# Mutating an antibody Fv against a DUF317 domain-containing protein

The starting design was an antibody Fv lying across the strands of a DUF317 domain-containing protein from Streptosporangiales, with its light chain reaching a neighbouring helix. All structures and binding effects here came from computation rather than measurement.

Target: MASGFTGERRVHLEALAELLPAYGLVSRMVGAEDPVLWVWHPRTARQTIVFATPSNDGWQLLWSPGGQGAANDLERAAIALRRTLAVDEPDHSDNPDNSDHPDHPDHPGRSG

Starting Fv, numbered sequentially along each chain: VH: EVQLQQFGAELVKPGASVKISCKASGYTFENYQMDWVKQSHGKSLEWIGDIFTSQGYKVYNQKFKGKATLTVDKSSSTAYMELRSLTSEDTAIYYCARMAGGGADHWGQGTSVTVSS VL: DIVMTQSPSSLSVSAGEKVTMSCKSSQSLFLKSQGKNFLAWYQQKPGQPPKLLISGASNRASGVPDRFTGSGSGTDFTLTISSVQAEDLAVYYCQNIVSDPLTFGAGTKLELK

The predicted pose of the binder on its target:
């Protein structure tokens, strides 16, 4: 029998994985006894690994760099993951000033 | 330019251990996982495992548990694989490869490990 | 473990000919939750490390010529080279990317007459 955390951890990560395609992200579960979720953006090729960990206020989702979300608010977590992974390099011009914030920049999706 | 630098050759005695390095450059090391792959002469590729460089999470092919140990040094952007209790069956070329979501998109040139016996 | 079976083990063809090689998996590489196949193809030229050609069964990697086409889904996958060139002399490997261990096929060796 797995520890009390493995089954619950898997449930949270699977729930996130089901939601992520709506945010343009791809994911795969990794690990049997200590599962994590591998998440990547098919266009930018950026990727990260999401851990689920218990806390006093419920389960948290953690990823690098510096990402955090609550397992009871998966939509906010998915939005934060998309923002993390959809980042393009700016063209050293630092200023898409007006009205560019709603779009994430176009960039070639590629593995690699 | 993404580069993965490996040394070309290691000659070792049976029963010894060897630690192979893979120094990454040209990208943010912590944003990608590093895979390790074995290729015996004239044979197919065998996946050894990977390490998620940012937090050190490791996944091993069961065949290589106890044989291989994967580590990273983030400050030098270097991944390592240690092979222990070497036998002639461990003689092979060992590649590090940067794993993107859809496959290993950059590979080192490989380290040839020869176990003399 | 997912067994990856490639056929034929070798091909010998003339430059300009079309070649097709097969990769079959013992379990589906299509992950329904993601709507995608998790299959990669690699080219390994003599004396070189492998090079990624195709991800996701059909997506050419950056810099890979249009003559390389990946197709198939589920358990049956095909790599096609529409007009073989001299520099295509290599061994071609498929790899399961859907679940650990990320197993490779035994390869298809392409030789030019």
């Amino acid at each position: 029998m797995a520890s009390g955390f493995t089954g619950e951890r898997r449930v949270h990560l699977e729930a996130l994985a089901e939601l992520l395609p709506a945010y343009g992200l791809v994911s795969r579960m990794v690990g049997a006894e200590d599962p994590v979720l591998w998440v990547w953006h098919p266009r930018t090729a950026r990727q990260t690994i999401v851990f689920a960990t218990p806390s006093n206020d419920g389960w948290q989702l953690l990823w690098s760099p510096g990402g955090q979300g609550a397992a009871n608010d998966l939509e906010r977590a998915a939005i934060a993951l998309r923002r993390t992974l959809a980042v393009d390099e700016p063209d050293h011009s630092d200023n898409p000033d007006n009205s560019d914030h709603p779009d994430h920049p176009d960039h070639p999706g590629r593995s690699g | 330019e993404v580069q993965l630098q490996q040394f070309g050759a290691e000659l070792v005695k049976p029963g010894a251990s060897v630690k192979i390095s893979c120094k990454a450059s040209g990208y943010t090391f912590e944003n990608y996982q590093m895979d390790w792959v074995k290729q015996s002469h004239g044979k197919s590729l065998e996946w050894i495992g990977d390490i998620f460089t940012s937090q050190g999470y490791k996944v091993y092919n069961q065949k290589f548990k106890g044989k291989a140990t994967l580590t990273v040094d983030k400050s030098s952007s270097t991944a390592y694989m240690e092979l222990r209790s070497l036998t002639s069956e461990d003689t092979a070329i060992y590649y590090c490869a940067r794993m993107a979501g859809g496959g290993a998109d950059h590979w080192g040139q490989g380290t040839s490990v020869t176990v003399s016996s | 473990d997912i067994v990856m079976t490639q056929s034929p083990s070798s091909l010998s063809v003339s430059a300009g000919e079309k070649v097709t090689m097969s990769c079959k998996s013992s379990q589906s590489l299509f992950l329904k939750s993601q709507g995608k196949n998790f299959l990669a193809w690699y080219q390994q030229k003599p004396g070189q490390p492998p090079k990624l050609l195709i991800s996701g069964a059909s997506n050419r990697a950056s810099g890979v010529p249009d003559r390389f086409t990946g197709s198939g889904s589920g358990t049956d996958f095909t790599l096609t080279i529409s007009s073989v060139q001299a520099e295509d002399l290599a061994v071609y490997y498929c790899q399961n990317i859907v679940s650990d261990p990320l197993t490779f096929g035994a390869g298809t060796k392409l030789e030019l007459k």

Heavy Phe52, Gln55 and Tyr57 covered a hydrophobic target patch formed by Val36, Trp38, Ile49 and Phe51. Light Gln34 hydrogen-bonded to target Ala17 and Ser27, and light Asp100 formed a salt bridge with target Arg28. Each mutant was compared with the parent, meaning the best design at that point.

## Heavy Gln33Val and Ala100Tyr, light Asp100Arg

Heavy Gln33 rested against target Trp38, heavy Ala100 grazed it, and light Asp100 paired with target Arg28. Together, the mutations seemed to diminish predicted affinity sharply, and the parent stayed. No reliable pose emerged, though replacing an acid with arginine beside another arginine could turn attraction into repulsion.

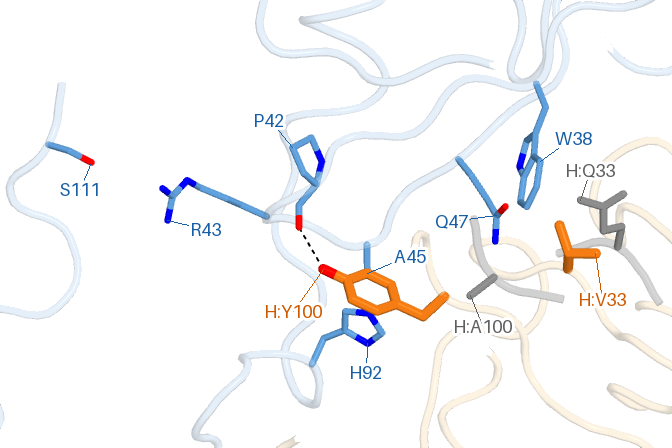
Heavy Ala100Tyr and Gln33Val near target Trp38, Ala45 and Gln47, with old side chains gray, new ones orange and target residues blue. These views use one predicted model apiece and draw its polar contacts as dashes; the text counts only contacts that most of the models share.

## Heavy Tyr57Phe

Heavy Tyr57 hydrogen-bonded to the target's Asp34 backbone and lay against its Val36, Ile49 and Phe51. Grafting phenylalanine onto the parent left its modelled grip about unchanged, so tyrosine stayed. The ring lost Asp34 but kept the hydrophobic contacts, suggesting that the hydroxyl contributed little.

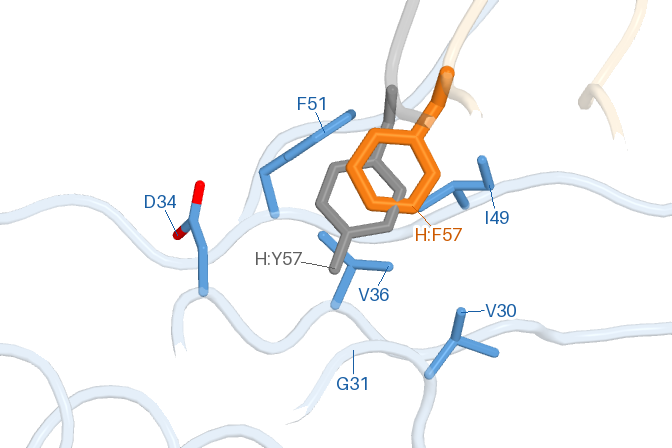
Heavy Tyr57Phe with target Asp34, Val36, Ile49 and Phe51.

## Heavy Tyr57Arg

Here the same ring on the hydrophobic patch became arginine. Predicted binding worsened, and the mutation was dropped. In a shifted pose, arginine kept the bond to target Asp34 but lost Ile49 and Phe51. Alongside the phenylalanine result, this suggested that aromatic packing mattered more than the hydrogen bond.

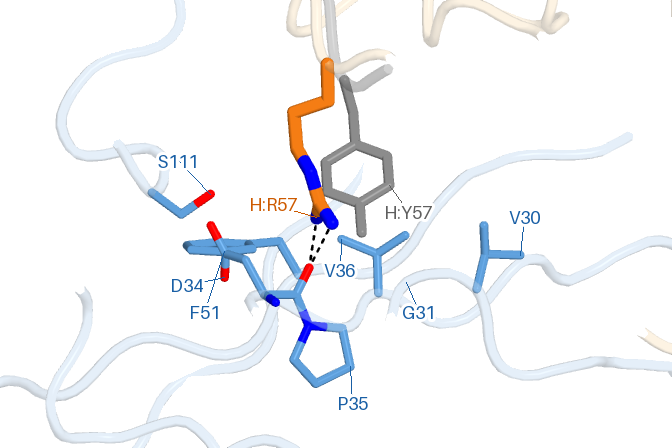
Heavy Tyr57Arg with target Asp34, Val36 and Phe51.

## Heavy Phe52Leu, Ser54Gly and Asp105Glu, light Asp100Asn

Heavy Phe52 sat on target Trp38 and Ile49, and light Asp100 held target Arg28, while heavy Ser54 and Asp105 had no lasting contacts. The set seemed to diminish computed affinity greatly and was discarded. The pose was uncertain, leaving the lost ring and lost charge as suspects only.

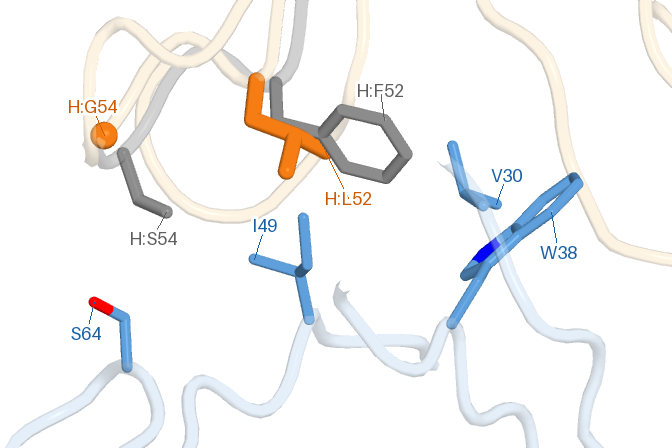
Heavy Phe52Leu and Ser54Gly, overlaid on the parent's pose, with target Trp38, Ile49 and Ser64.

## Heavy Tyr32Trp, Ala100Pro and Asp105Gly, light Asp100Tyr

Heavy Tyr32 leaned on target Gln47, heavy Ala100 brushed target Trp38, heavy Asp105 had no regular partner, and light Asp100 supplied the salt bridge. Grafting these mutations onto the parent loosened its predicted grip severely, so none was kept. Without a trustworthy pose, the effect of removing the bridge could not be separated from possible loop distortion.

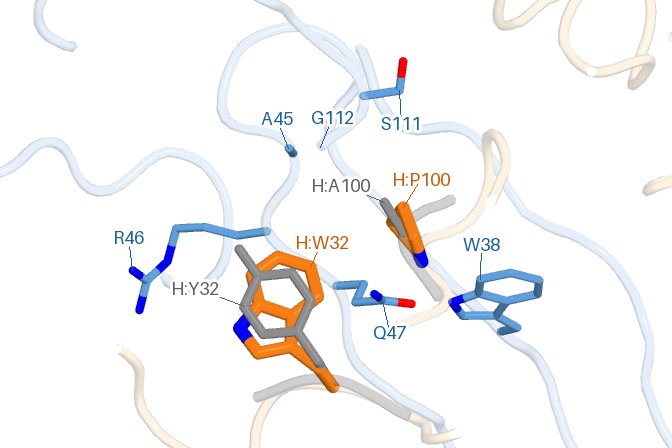
Heavy Tyr32Trp and Ala100Pro, overlaid on the parent's pose, with target Trp38, Arg46 and Gln47.

## Heavy Arg98Leu and Gly101Val, light Ile97Gln

Heavy Arg98 made no consistent target contact, heavy Gly101 skimmed target Trp38 and Trp40, and the light Ile97 backbone hydrogen-bonded to target Arg28. Modelled binding with this set worsened, and the parent stayed. Heavy Val101 settled against Trp40, but the pose moved, the backbone bond disappeared and light Lys36 left target Val26. Those losses may have outweighed the new packing.

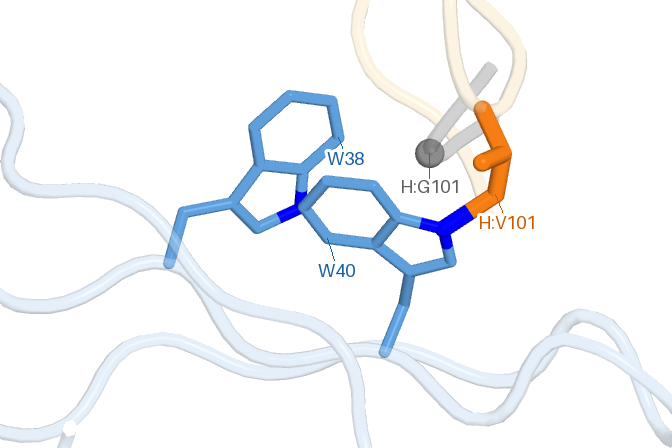
Heavy Gly101Val with target Trp38 and Trp40.

## Light Ser99Ala

Light Ser99 only grazed target Arg28. Alanine seemed to leave predicted affinity intact and was not adopted. Although the pose shifted, the contact remained marginal, so the serine hydroxyl was probably dispensable.

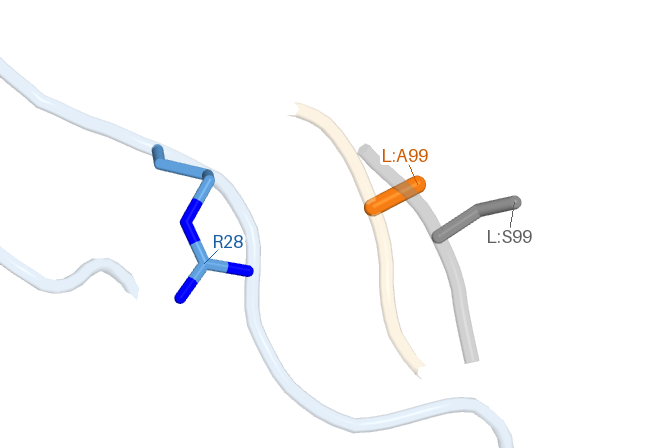
Light Ser99Ala with target Arg28.

## Heavy Gln55Gly, Val59Ala and Ala100Leu, light Phe38Leu

Heavy Gln55 lay against target Phe51 and light Phe38 against target Val26, while heavy Val59 and Ala100 brushed target Val30 and Trp38, respectively. Adding these mutations loosened the parent's computed grip greatly, and they were dropped. No dependable pose explained why, though trimming side chains on both chains could have stripped away useful packing.

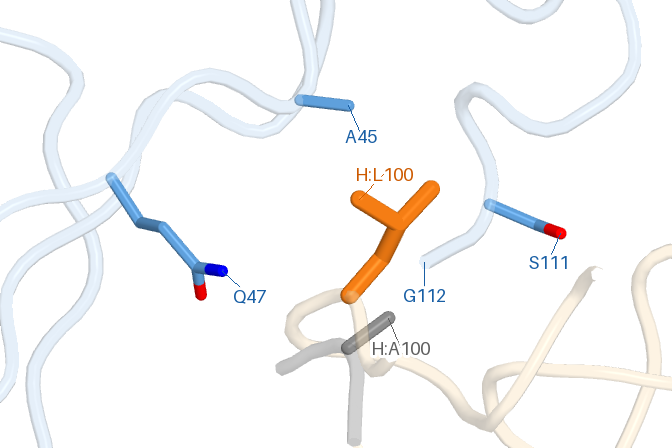
Heavy Ala100Leu with target Ala45 and Gln47.

## Heavy Gly102Pro

Heavy Gly102, in CDR-H3, scarcely reached target Trp40. Predicted binding with proline improved, and this mutant became the parent. The proline ring packed against Trp40 in a shifted pose, plausibly offering the indole a nonpolar surface while stiffening the loop. Heavy Gln55 also reached target Ile49, but it had done so in mutants that brought no gain.

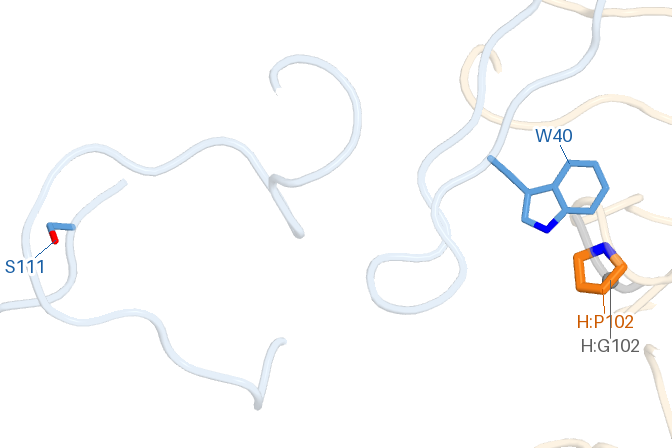
Heavy Gly102Pro with target Trp40.

## Heavy Asn31His, Ser54Ala and Gly56Asp, light Lys36Leu

In this parent, the heavy Asn31 backbone hydrogen-bonded to target Gln47, light Lys36 rested on target Val26, and heavy Ser54 and Gly56 had no stable contacts. The combination seemed to enhance modelled affinity, and all of it was carried forward.

Heavy His31 packed against and hydrogen-bonded to target Arg46 and Glu89. Light Leu36 kept Val26, heavy Ala54 grazed target Ser64, and heavy Asp56 found no partner. Heavy Gln55 gained a bond to target Thr48, while some packing on target Trp38 and Trp40 was lost. Histidine can both donate and accept hydrogen bonds, which may suit this mixed-charge patch, but its contribution was not isolated.

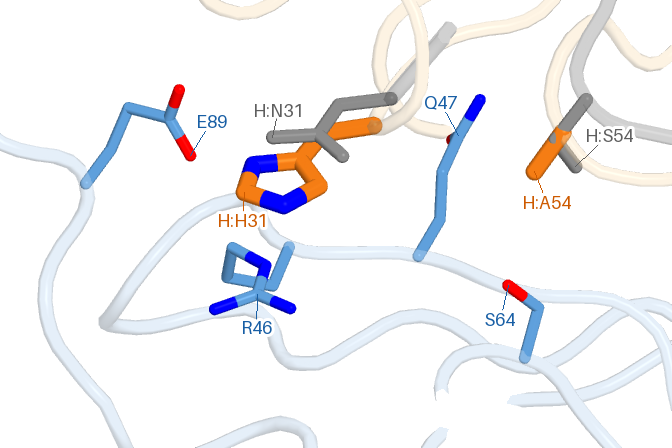
Heavy Asn31His and Ser54Ala with target Arg46, Gln47, Ser64 and Glu89.

## Light Val98Tyr

Light Val98, in CDR-L3, made glancing contact with target Arg28. Grafting tyrosine there loosened the parent's predicted grip, so valine stayed. The ring engaged Arg28 no better, and light Ser33 lost target Glu18. The extra bulk may have nudged the neighbouring CDR-L1.

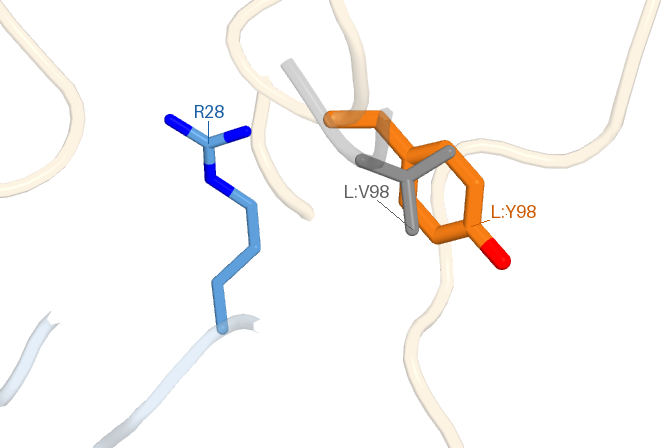
Light Val98Tyr with target Arg28.

## Heavy Tyr57Phe, Gly101Arg and Pro102Ala, light Ser33Thr

Heavy Tyr57 covered the hydrophobic patch, heavy Gly101 skimmed target Trp38, Trp40 and Gln47, heavy Pro102 sat on Trp40, and light Ser33 met target Glu18. Computed binding with these mutations worsened greatly, and none was kept.

Heavy Arg101 reached Trp40, but heavy Ala102 hardly touched it, and light Thr33 lost Glu18. Heavy Phe57 retained its hydrophobic contacts and had been neutral alone, so the other mutations were likelier causes.

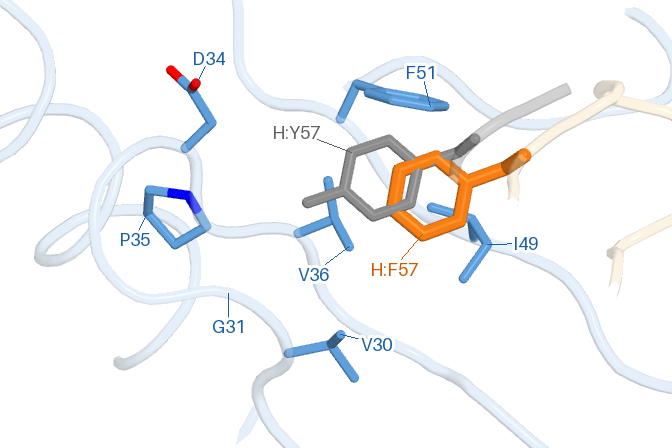
Heavy Tyr57Phe with target Asp34, Val36, Ile49 and Phe51.

## Heavy Gln33Met and Gln55Ile, light Ser99Glu

Heavy Gln33 now only brushed target Arg28, Trp38 and Gln47. Heavy Gln55 bonded to target Thr48 and lay against Ile49, Phe51 and Ser64, while light Ser99 grazed Arg28. The set seemed to enhance predicted affinity and became the parent.

Heavy Met33 packed against target Trp38, Gln47 and Ile49, its backbone bonding to Gln47. Heavy Ile55 kept only Phe51, and light Glu99 formed no salt bridge. Nearby, heavy His31 and Tyr32 gained bonds, the first to target Gln47 and Asp88 and the second to target Thr44, as bonds to target Glu89 disappeared. A flexible nonpolar methionine plausibly fitted this surface better than glutamine, although it was never tested alone.

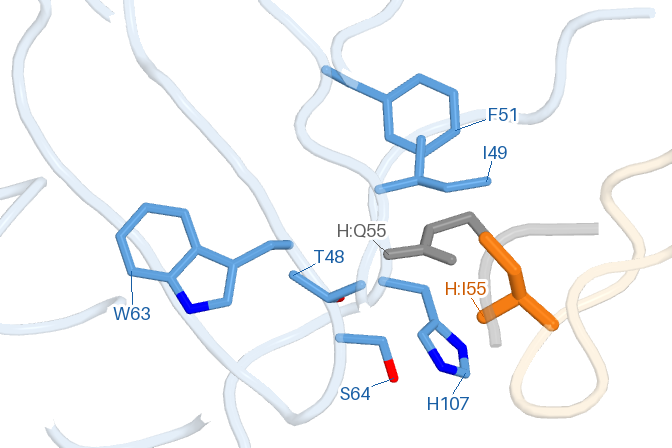
Heavy Gln55Ile with target Thr48, Ile49, Phe51 and Ser64.

## Heavy Tyr32Phe and Ala100Asn, light Ile97Ala

Heavy Tyr32 hydrogen-bonded to target Thr44 and Asp88, heavy Ala100 skimmed target Ala45 and Gln47, and the light Ile97 backbone bonded to target Arg28. Grafting on these mutations left the modelled grip about unchanged, and the parent stayed. Those bonds vanished, heavy Phe32 rested on Ala45 and Gln47, and heavy Asn100 remained peripheral. The bonds may have been worth little in this setting.

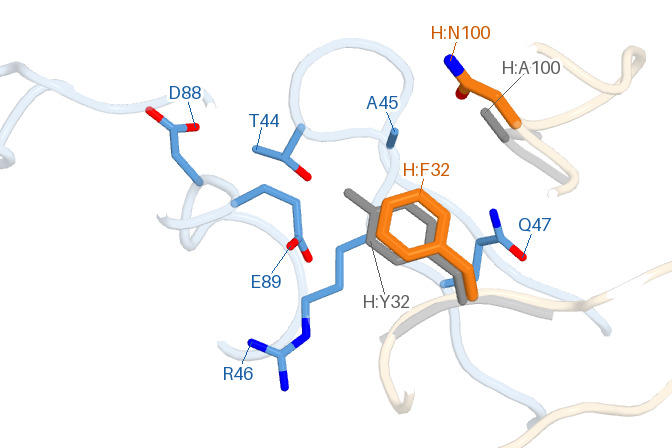
Heavy Tyr32Phe and Ala100Asn with target Thr44, Ala45, Gln47 and Asp88.

## Heavy Ala100Ile and Pro102Ser, light Phe38Ile and Asp100Lys

Heavy Ala100 lay at the edge of target Ala45, and heavy Pro102 on target Trp40. Light Phe38 spanned target Val26, Arg28 and Trp40, and light Asp100 paired with Arg28. Predicted binding worsened sharply, and the mutant was discarded.

Heavy Ile100 gained packing on Ala45, but heavy Ser102 and light Ile38 kept only faint contacts. Light Lys100 lay against target Val30 and Trp38, without a salt bridge. Losing both the charge pair and the packing around Trp40 probably contributed.

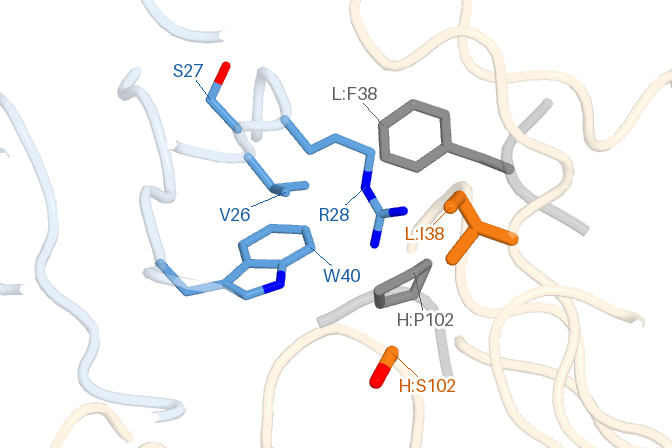
Light Phe38Ile and heavy Pro102Ser with target Val26, Arg28 and Trp40.

## Heavy Tyr32Phe, Asp56Gly and Tyr57Phe, light Val98Ala

Heavy Tyr32 bonded to target Thr44 and Asp88, heavy Asp56 lacked a steady partner, heavy Tyr57 covered the hydrophobic patch, and light Val98 brushed target Arg28. These mutations seemed to leave computed affinity intact and were not adopted. Heavy Phe32 kept target Ala45, heavy Phe57 kept target Val36 and Phe51, and heavy Val59 picked up target Val30. Again, the rings appeared to matter more than their hydroxyls.

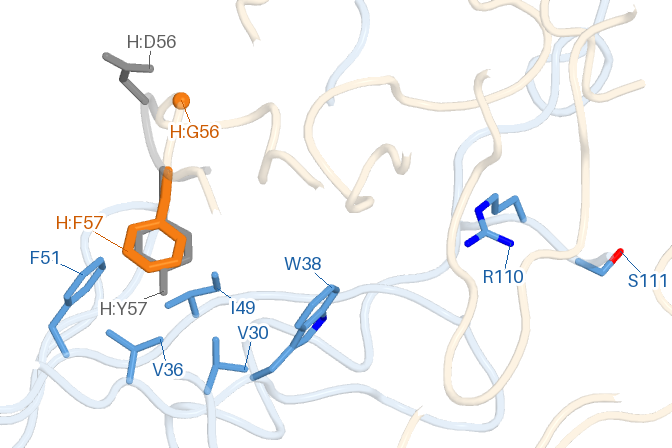
Heavy Tyr57Phe and Asp56Gly with target Val30, Val36, Ile49 and Phe51.

## The best design and what this target wants

The best design carried heavy Asn31His, Gln33Met, Ser54Ala, Gln55Ile, Gly56Asp and Gly102Pro, plus light Lys36Leu and Ser99Glu. It was predicted to bind far better than the start, through a confidently modelled interface.

Final Fv: VH: EVQLQQFGAELVKPGASVKISCKASGYTFEHYMMDWVKQSHGKSLEWIGDIFTAIDYKVYNQKFKGKATLTVDKSSSTAYMELRSLTSEDTAIYYCARMAGPGADHWGQGTSVTVSS VL: DIVMTQSPSSLSVSAGEKVTMSCKSSQSLFLKSQGLNFLAWYQQKPGQPPKLLISGASNRASGVPDRFTGSGSGTDFTLTISSVQAEDLAVYYCQNIVEDPLTFGAGTKLELK

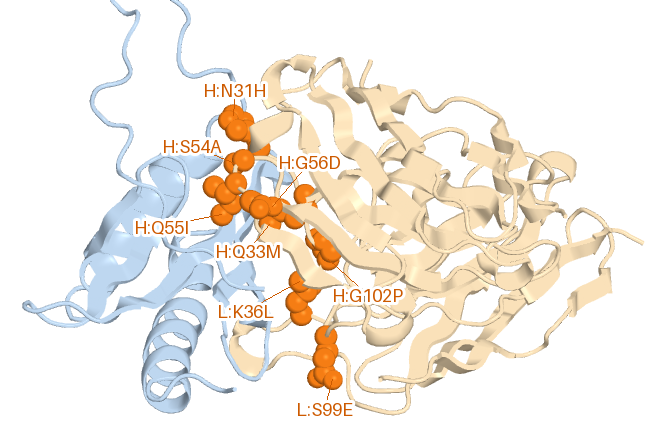
The final complex, with the target pale blue, the binder pale orange and side chains that differ from the start as orange spheres.

The predictions favored nonpolar cover for the target's strands: an aromatic ring at heavy 57 over target Val36 and Phe51, and proline at heavy 102 against target Trp40, the only gain traced to a single mutation. Evidence from combinations also supported methionine at heavy 33 on target Trp38 and Ile49, and phenylalanine at heavy 52 and light 38. At the polar sites, they favored histidine at heavy 31 beside target Arg46 and Asp88, and aspartate at light 100 facing target Arg28. Light Gln34 retained its hydrogen bonds but was never varied.

The predictions disfavored arginine at heavy 57 and tyrosine at light 98. Every mutant that replaced light Asp100 or heavy Pro102 fared far worse, as did those with proline or a large hydrophobic residue at heavy 100, where asparagine was tolerated. Those changes always came with others, so they are best treated as likely hazards whose individual costs remain unknown.